Designing a Minibinder for a Phage Tail Assembly Protein

A largely helical surface that mixes nonpolar side chains with acidic ones poses a chemical problem: how can a binder cover the greasy parts without stranding charges away from water? Here that surface belongs to a phage tail assembly protein from Enterobacteriaceae, and the binder is a three-helix protein of 63 residues. All structures and binding effects are computed rather than measured.

Target sequence: MAQDYHHGVRVVEINEGKRGKTEIAEIVLRKPQSGALRGTRLQAIMDMDVGAMMTIIPRISTPALTAQEMAEMDPADLTALSVEVVTFLLKKSVLAGLPTA

Starting binder: SELVRKLIKKFKKSKNLKELREVLEEMLEDAIEEAEKGGDDDAKEEIILLKAALKMVERLENN

Each design mutates the reference, meaning the best binder so far.

Consider F11L/E45K/A52G. The binder's Phe11, in helix 1, rests on target Ala76 and Thr79; in helix 3, Glu45 grazes target Val94 and Ala52 meets target Met48. Does predicted binding rise, fall or hold? It rises, and this design becomes the reference. Leu11 keeps Thr79, Lys45 lies against target Leu90, Gly52 skims target Asp47 and Met48, and binder Leu60 gains target Pro75. Smaller side chains may let the helices settle closer, but no mutation can be credited individually.

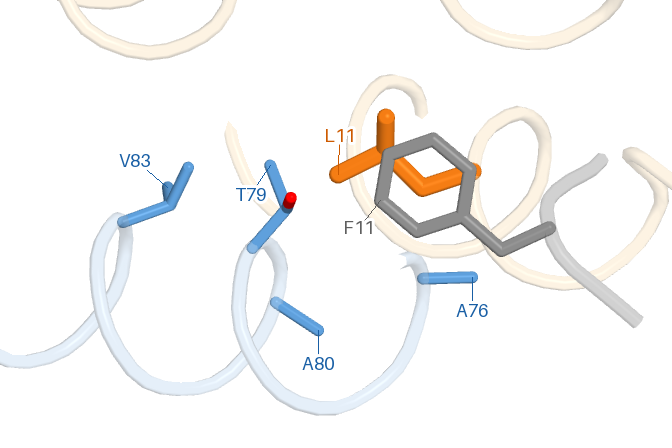
F11L beside target Ala76, Thr79, Ala80 and Val83, with the old side chain gray, the new one orange and target residues blue. In every panel, a dashed line is a polar contact in that particular model; the text follows the consensus of the predictions, so the two can differ.

Could I8L, in helix 1 where isoleucine contacts target Ala80, weaken the interaction? Unlikely; predicted binding stays similar, and the reference stands. Leucine also reaches Ala80, suggesting that either isomer serves, although binder Lys45 loses target Leu90.

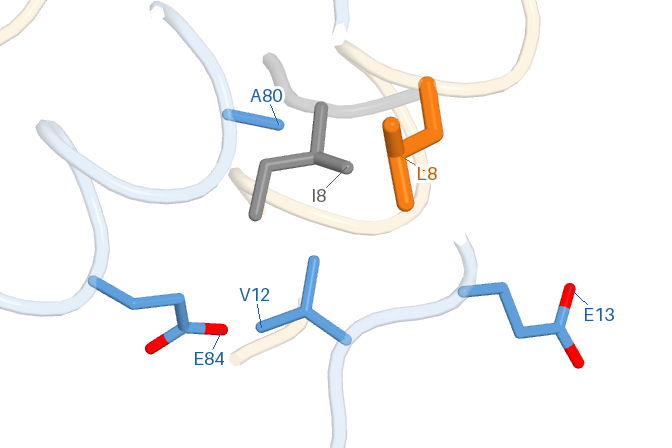
I8L with target Val12, Glu13, Ala80 and Glu84.

How does K45P, replacing the lysine against target Leu90, fare against the reference? It fares worse in the prediction and is dropped. Pro45 touches target Leu95 instead. Proline lacks a backbone NH and may disturb helix 3.

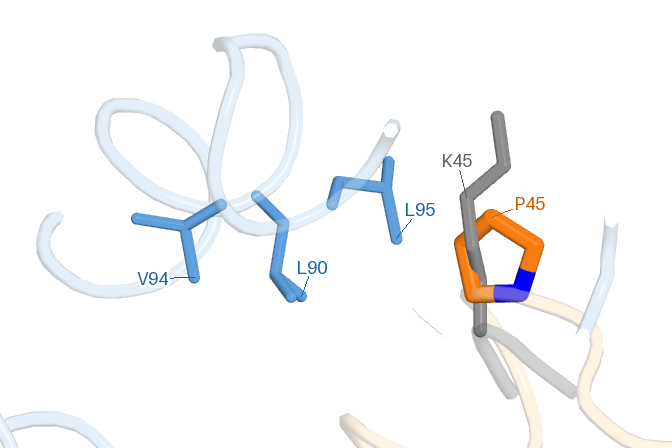
K45P with target Leu90, Val94 and Leu95.

Consider K12Y/L20E/K55L. Binder Lys12 forms a salt bridge with target Glu13, Leu20 in helix 2 contacts target Ala76, and Lys55 brushes target Asp47. What happens to predicted binding? It falls sharply, so the reference stays. No reliable complex emerges. Removing lysines near acids and putting a charge on a nonpolar contact could each contribute.

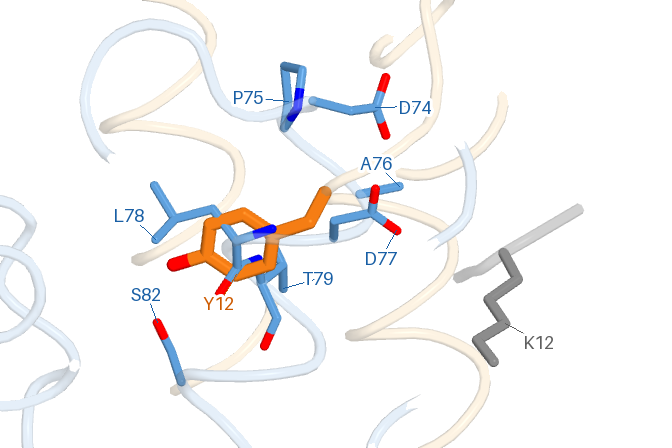
K12Y, with the variant laid onto the earlier pose, and target Asp74 through Thr79 and Ser82.

Could L20M, changing just that leucine on target Ala76, weaken the interaction? Unlikely; it is predicted to strengthen it and is carried forward. Met20 spans target Pro75, Ala76 and Thr79. Its long, flexible chain probably covers this patch better while keeping it nonpolar.

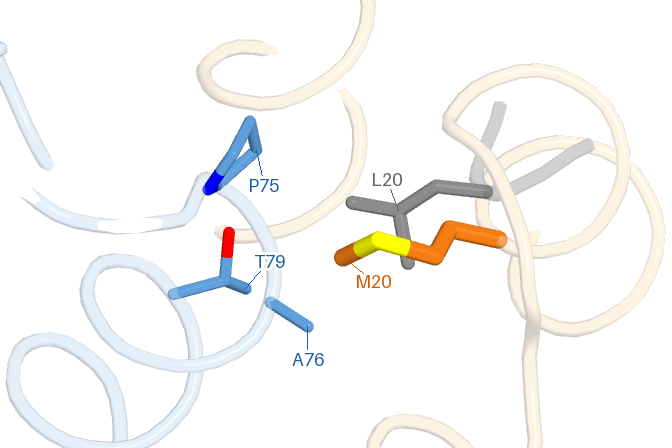
L20M with target Pro75, Ala76 and Thr79.

How does A53I fare, given that this helix 3 alanine lightly touches target Met48, Thr79 and Val83? It is predicted to fare far worse and is discarded. The binder has no dependable placement. Those light contacts may mark a tight space, where a branched side chain would wedge the proteins apart.

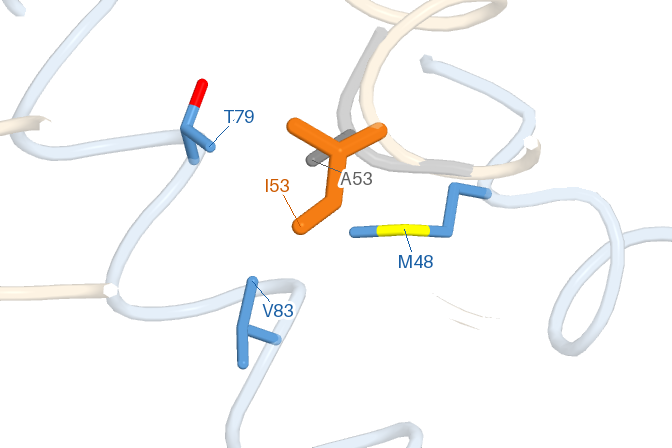
A53I with target Met48, Thr79 and Val83.

Consider M56L. This helix 3 methionine contacts target Met48, Val50, Met53, Leu78, Thr79 and Ser82. Is predicted binding raised, lowered or preserved? It is raised, giving a new reference. Leu56 keeps just Met48 and Leu78, so the contacts do not explain the gain.

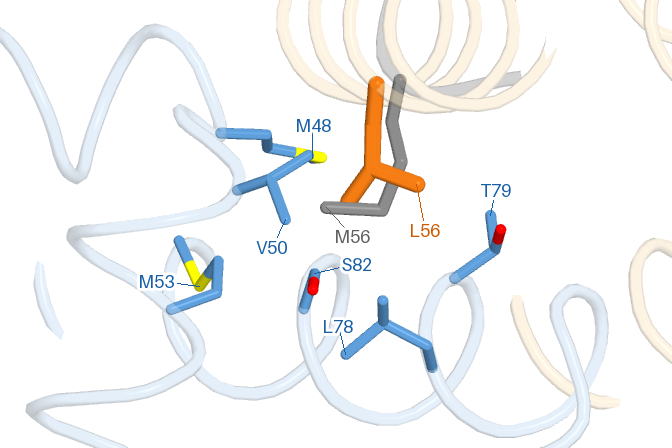
M56L with target Met48, Val50, Met53, Leu78, Thr79 and Ser82.

Could L11Y/K45M/L56W weaken the interaction? Binder Leu11 currently meets target Ala76 and Thr79, Lys45 meets target Leu90 and Leu95, and Leu56 meets target Met48 and Leu78. Yes, it likely weakens it greatly, and the reference is kept. The prediction settles on no clear arrangement. Two large rings may overcrowd the interface, though the mutations are not separated.

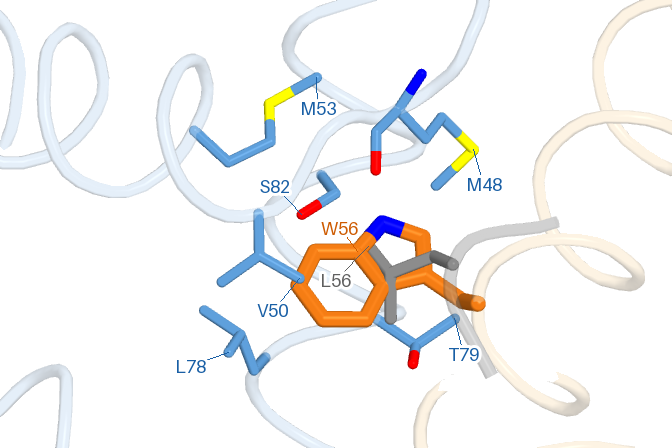
L56W with target Met48, Val50, Met53, Leu78, Thr79 and Ser82.

How does R5K fare, at a helix 1 position with no lasting target contact? It fares about equally in the prediction and is not adopted. Lys5 touches and hydrogen-bonds to target Gln3, but an exposed bond probably gains little over bonding to water.

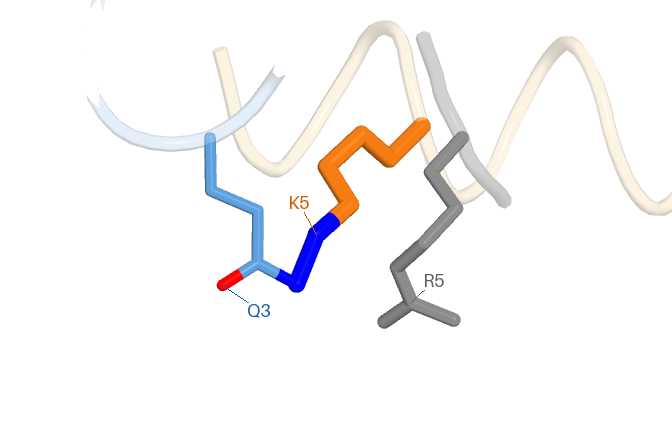
R5K with target Gln3.

Consider I48S, in helix 3 where isoleucine lies against target Leu90 and Leu98. Which way does predicted binding go? It goes far down, leaving the reference unchanged. Ser48 makes no consistent contact, and other binder residues lose partners: Lys45 with target Leu90, Leu49 with target Thr87, and Lys55 its salt bridge with target Asp47. Small, polar serine probably cannot replace a hydrophobic anchor that steadies the helix.

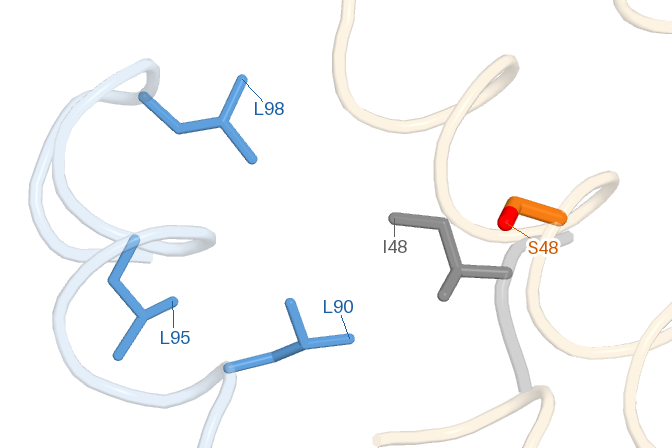
I48S with target Leu90, Leu95 and Leu98.

Could R59Q weaken the interaction, given this helix 3 arginine's salt bridge with target Asp49? Unlikely; the prediction improves, and Gln59 joins the reference. It hydrogen-bonds to the backbone of target Met48 and Val50 and rests against Asp49 and Val50. An amide fitted to the backbone may be worth more than a charge pair competing with water.

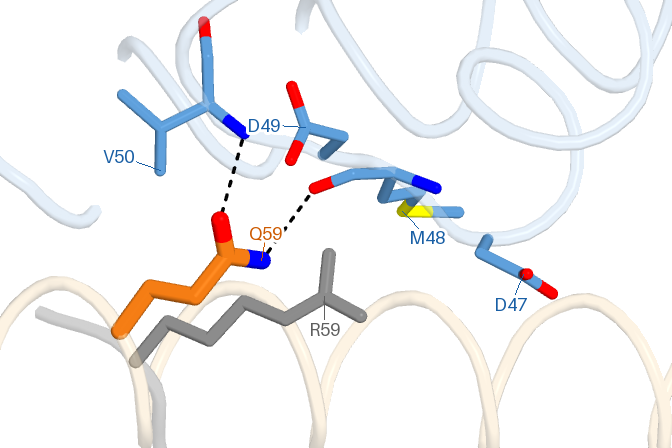
R59Q with target Asp47, Met48, Asp49 and Val50.

How does I32Q fare, when this helix 2 isoleucine has no regular target partner? It is predicted to fare about equally, so the reference holds. Gln32 only grazes target Ala101, probably too lightly to matter, while binder Leu56 loses target Met48.

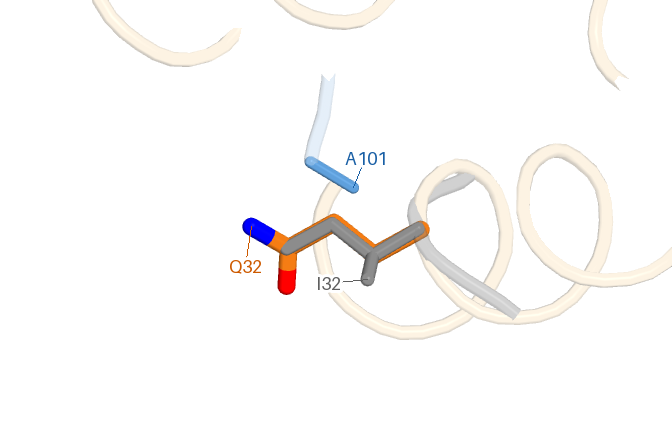
I32Q near target Ala101, with the old binder laid onto the new pose.

Consider L11D/A53Q/L60R. Binder Leu11 contacts target Thr79, Ala53 skims target Met48, Thr79 and Val83, and Leu60 in helix 3 covers target Val50, Pro75 and Leu78. Does predicted binding rise, fall or hold? It falls steeply, and the design is set aside. No trustworthy docking remains. Burying two charges is likely costly, and glutamine may crowd position 53 as isoleucine appears to, but their shares are unknown.

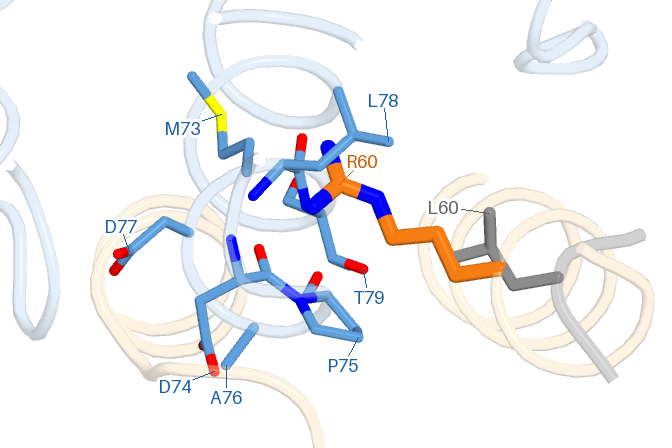
L60R, with the variant laid onto the earlier pose, and target Met73 through Thr79.

Could L49E/L60I weaken the interaction? In helix 3, Leu49 sits among target Val83, Val86, Thr87 and Leu90, while Leu60 covers target Val50, Pro75 and Leu78. Yes, a large loss is predicted, and the reference stays. The bound position becomes uncertain. A carboxylate in a nonpolar patch is the likelier cause, although isoleucine's different branching may also matter.

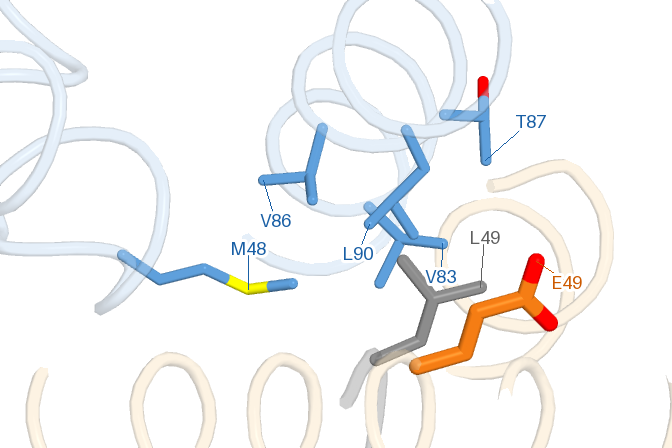
L49E, with the variant laid onto the earlier pose, and target Met48, Val83, Val86, Thr87 and Leu90.

How does I32Q/A35Y fare, changing two helix 2 residues that have no stable target contacts? It fares better in the prediction and becomes the reference. Gln32 hydrogen-bonds to the backbone of target Thr100, and Tyr35 lies against that residue. Binder Lys44 now touches target Leu95 and bonds to the backbone of Leu95 and Leu98, while binder Leu49 loses target Thr87. Since I32Q alone changes little, the tyrosine seems responsible, perhaps with help from glutamine in holding the target's C-terminal tail.

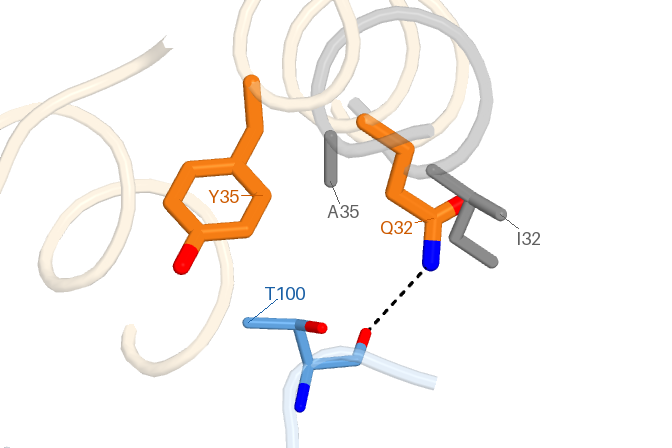
I32Q/A35Y with target Thr100.

Consider L56M, restoring methionine where leucine now contacts target Met48, Leu78 and Thr79. Is predicted binding raised, lowered or preserved? It is preserved, and Leu56 stays. Methionine adds target Val50, Met53 and Ser82, with small contact shifts elsewhere. Leucine's earlier advantage may depend on the surrounding sequence; in neither comparison do methionine's wider contacts improve the prediction.

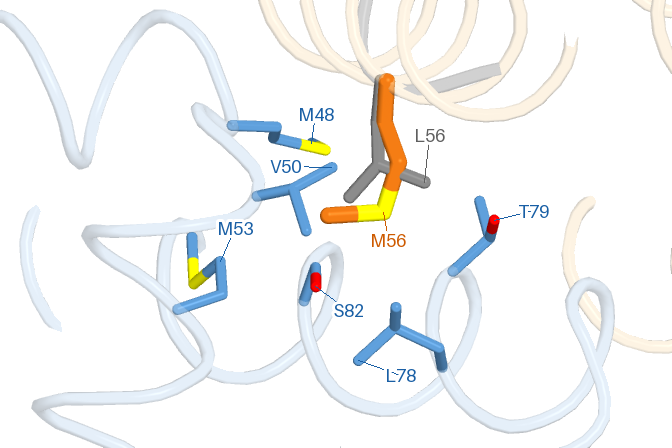
L56M with target Met48, Val50, Met53, Leu78, Thr79 and Ser82.

The best design overall carries F11L/L20M/I32Q/A35Y/E45K/A52G/M56L/R59Q. It is predicted to bind far better than the starting binder, with a confidently modelled interface.

Its sequence is: SELVRKLIKKLKKSKNLKEMREVLEEMLEDAQEEYEKGGDDDAKKEIILLKGALKLVEQLENN

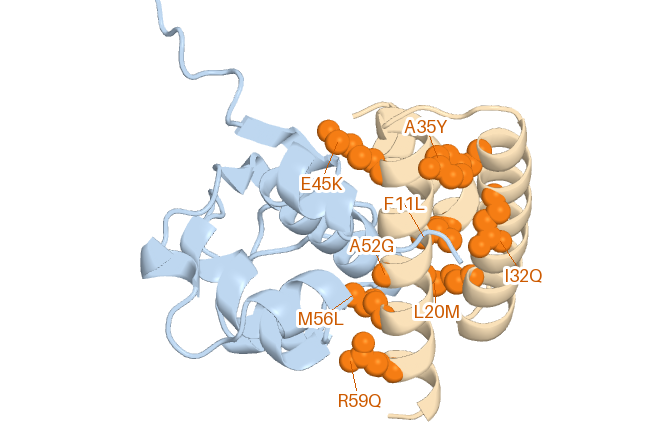
The whole final complex, with the target pale blue, the binder pale orange and side chains that differ from the start as orange spheres.

The predictions favor a nonpolar face centered on binder helix 3: Ile48 against target Leu90 and Leu98, Leu49 against target Val83, Val86 and Leu90, leucine or methionine at 56 against target Met48 and Leu78, and Leu60 against target Val50, Pro75 and Leu78. Binder Leu11 and Met20 extend this face over target Pro75, Ala76 and Thr79, and position 53 appears to need a small side chain.

Around the edges, they favor hydrogen bonds to the target's backbone, from binder Gln59 to Met48 and Val50 and from binder Gln32 and Lys44 to the tail, where Tyr35 adds a ring against target Thr100. They disfavor proline at binder position 45, serine at 48 and isoleucine at 53. On the weaker evidence of combined mutations, they also argue against charges at 11, 20, 49 and 60, and against tyrosine at 11 or tryptophan at 56.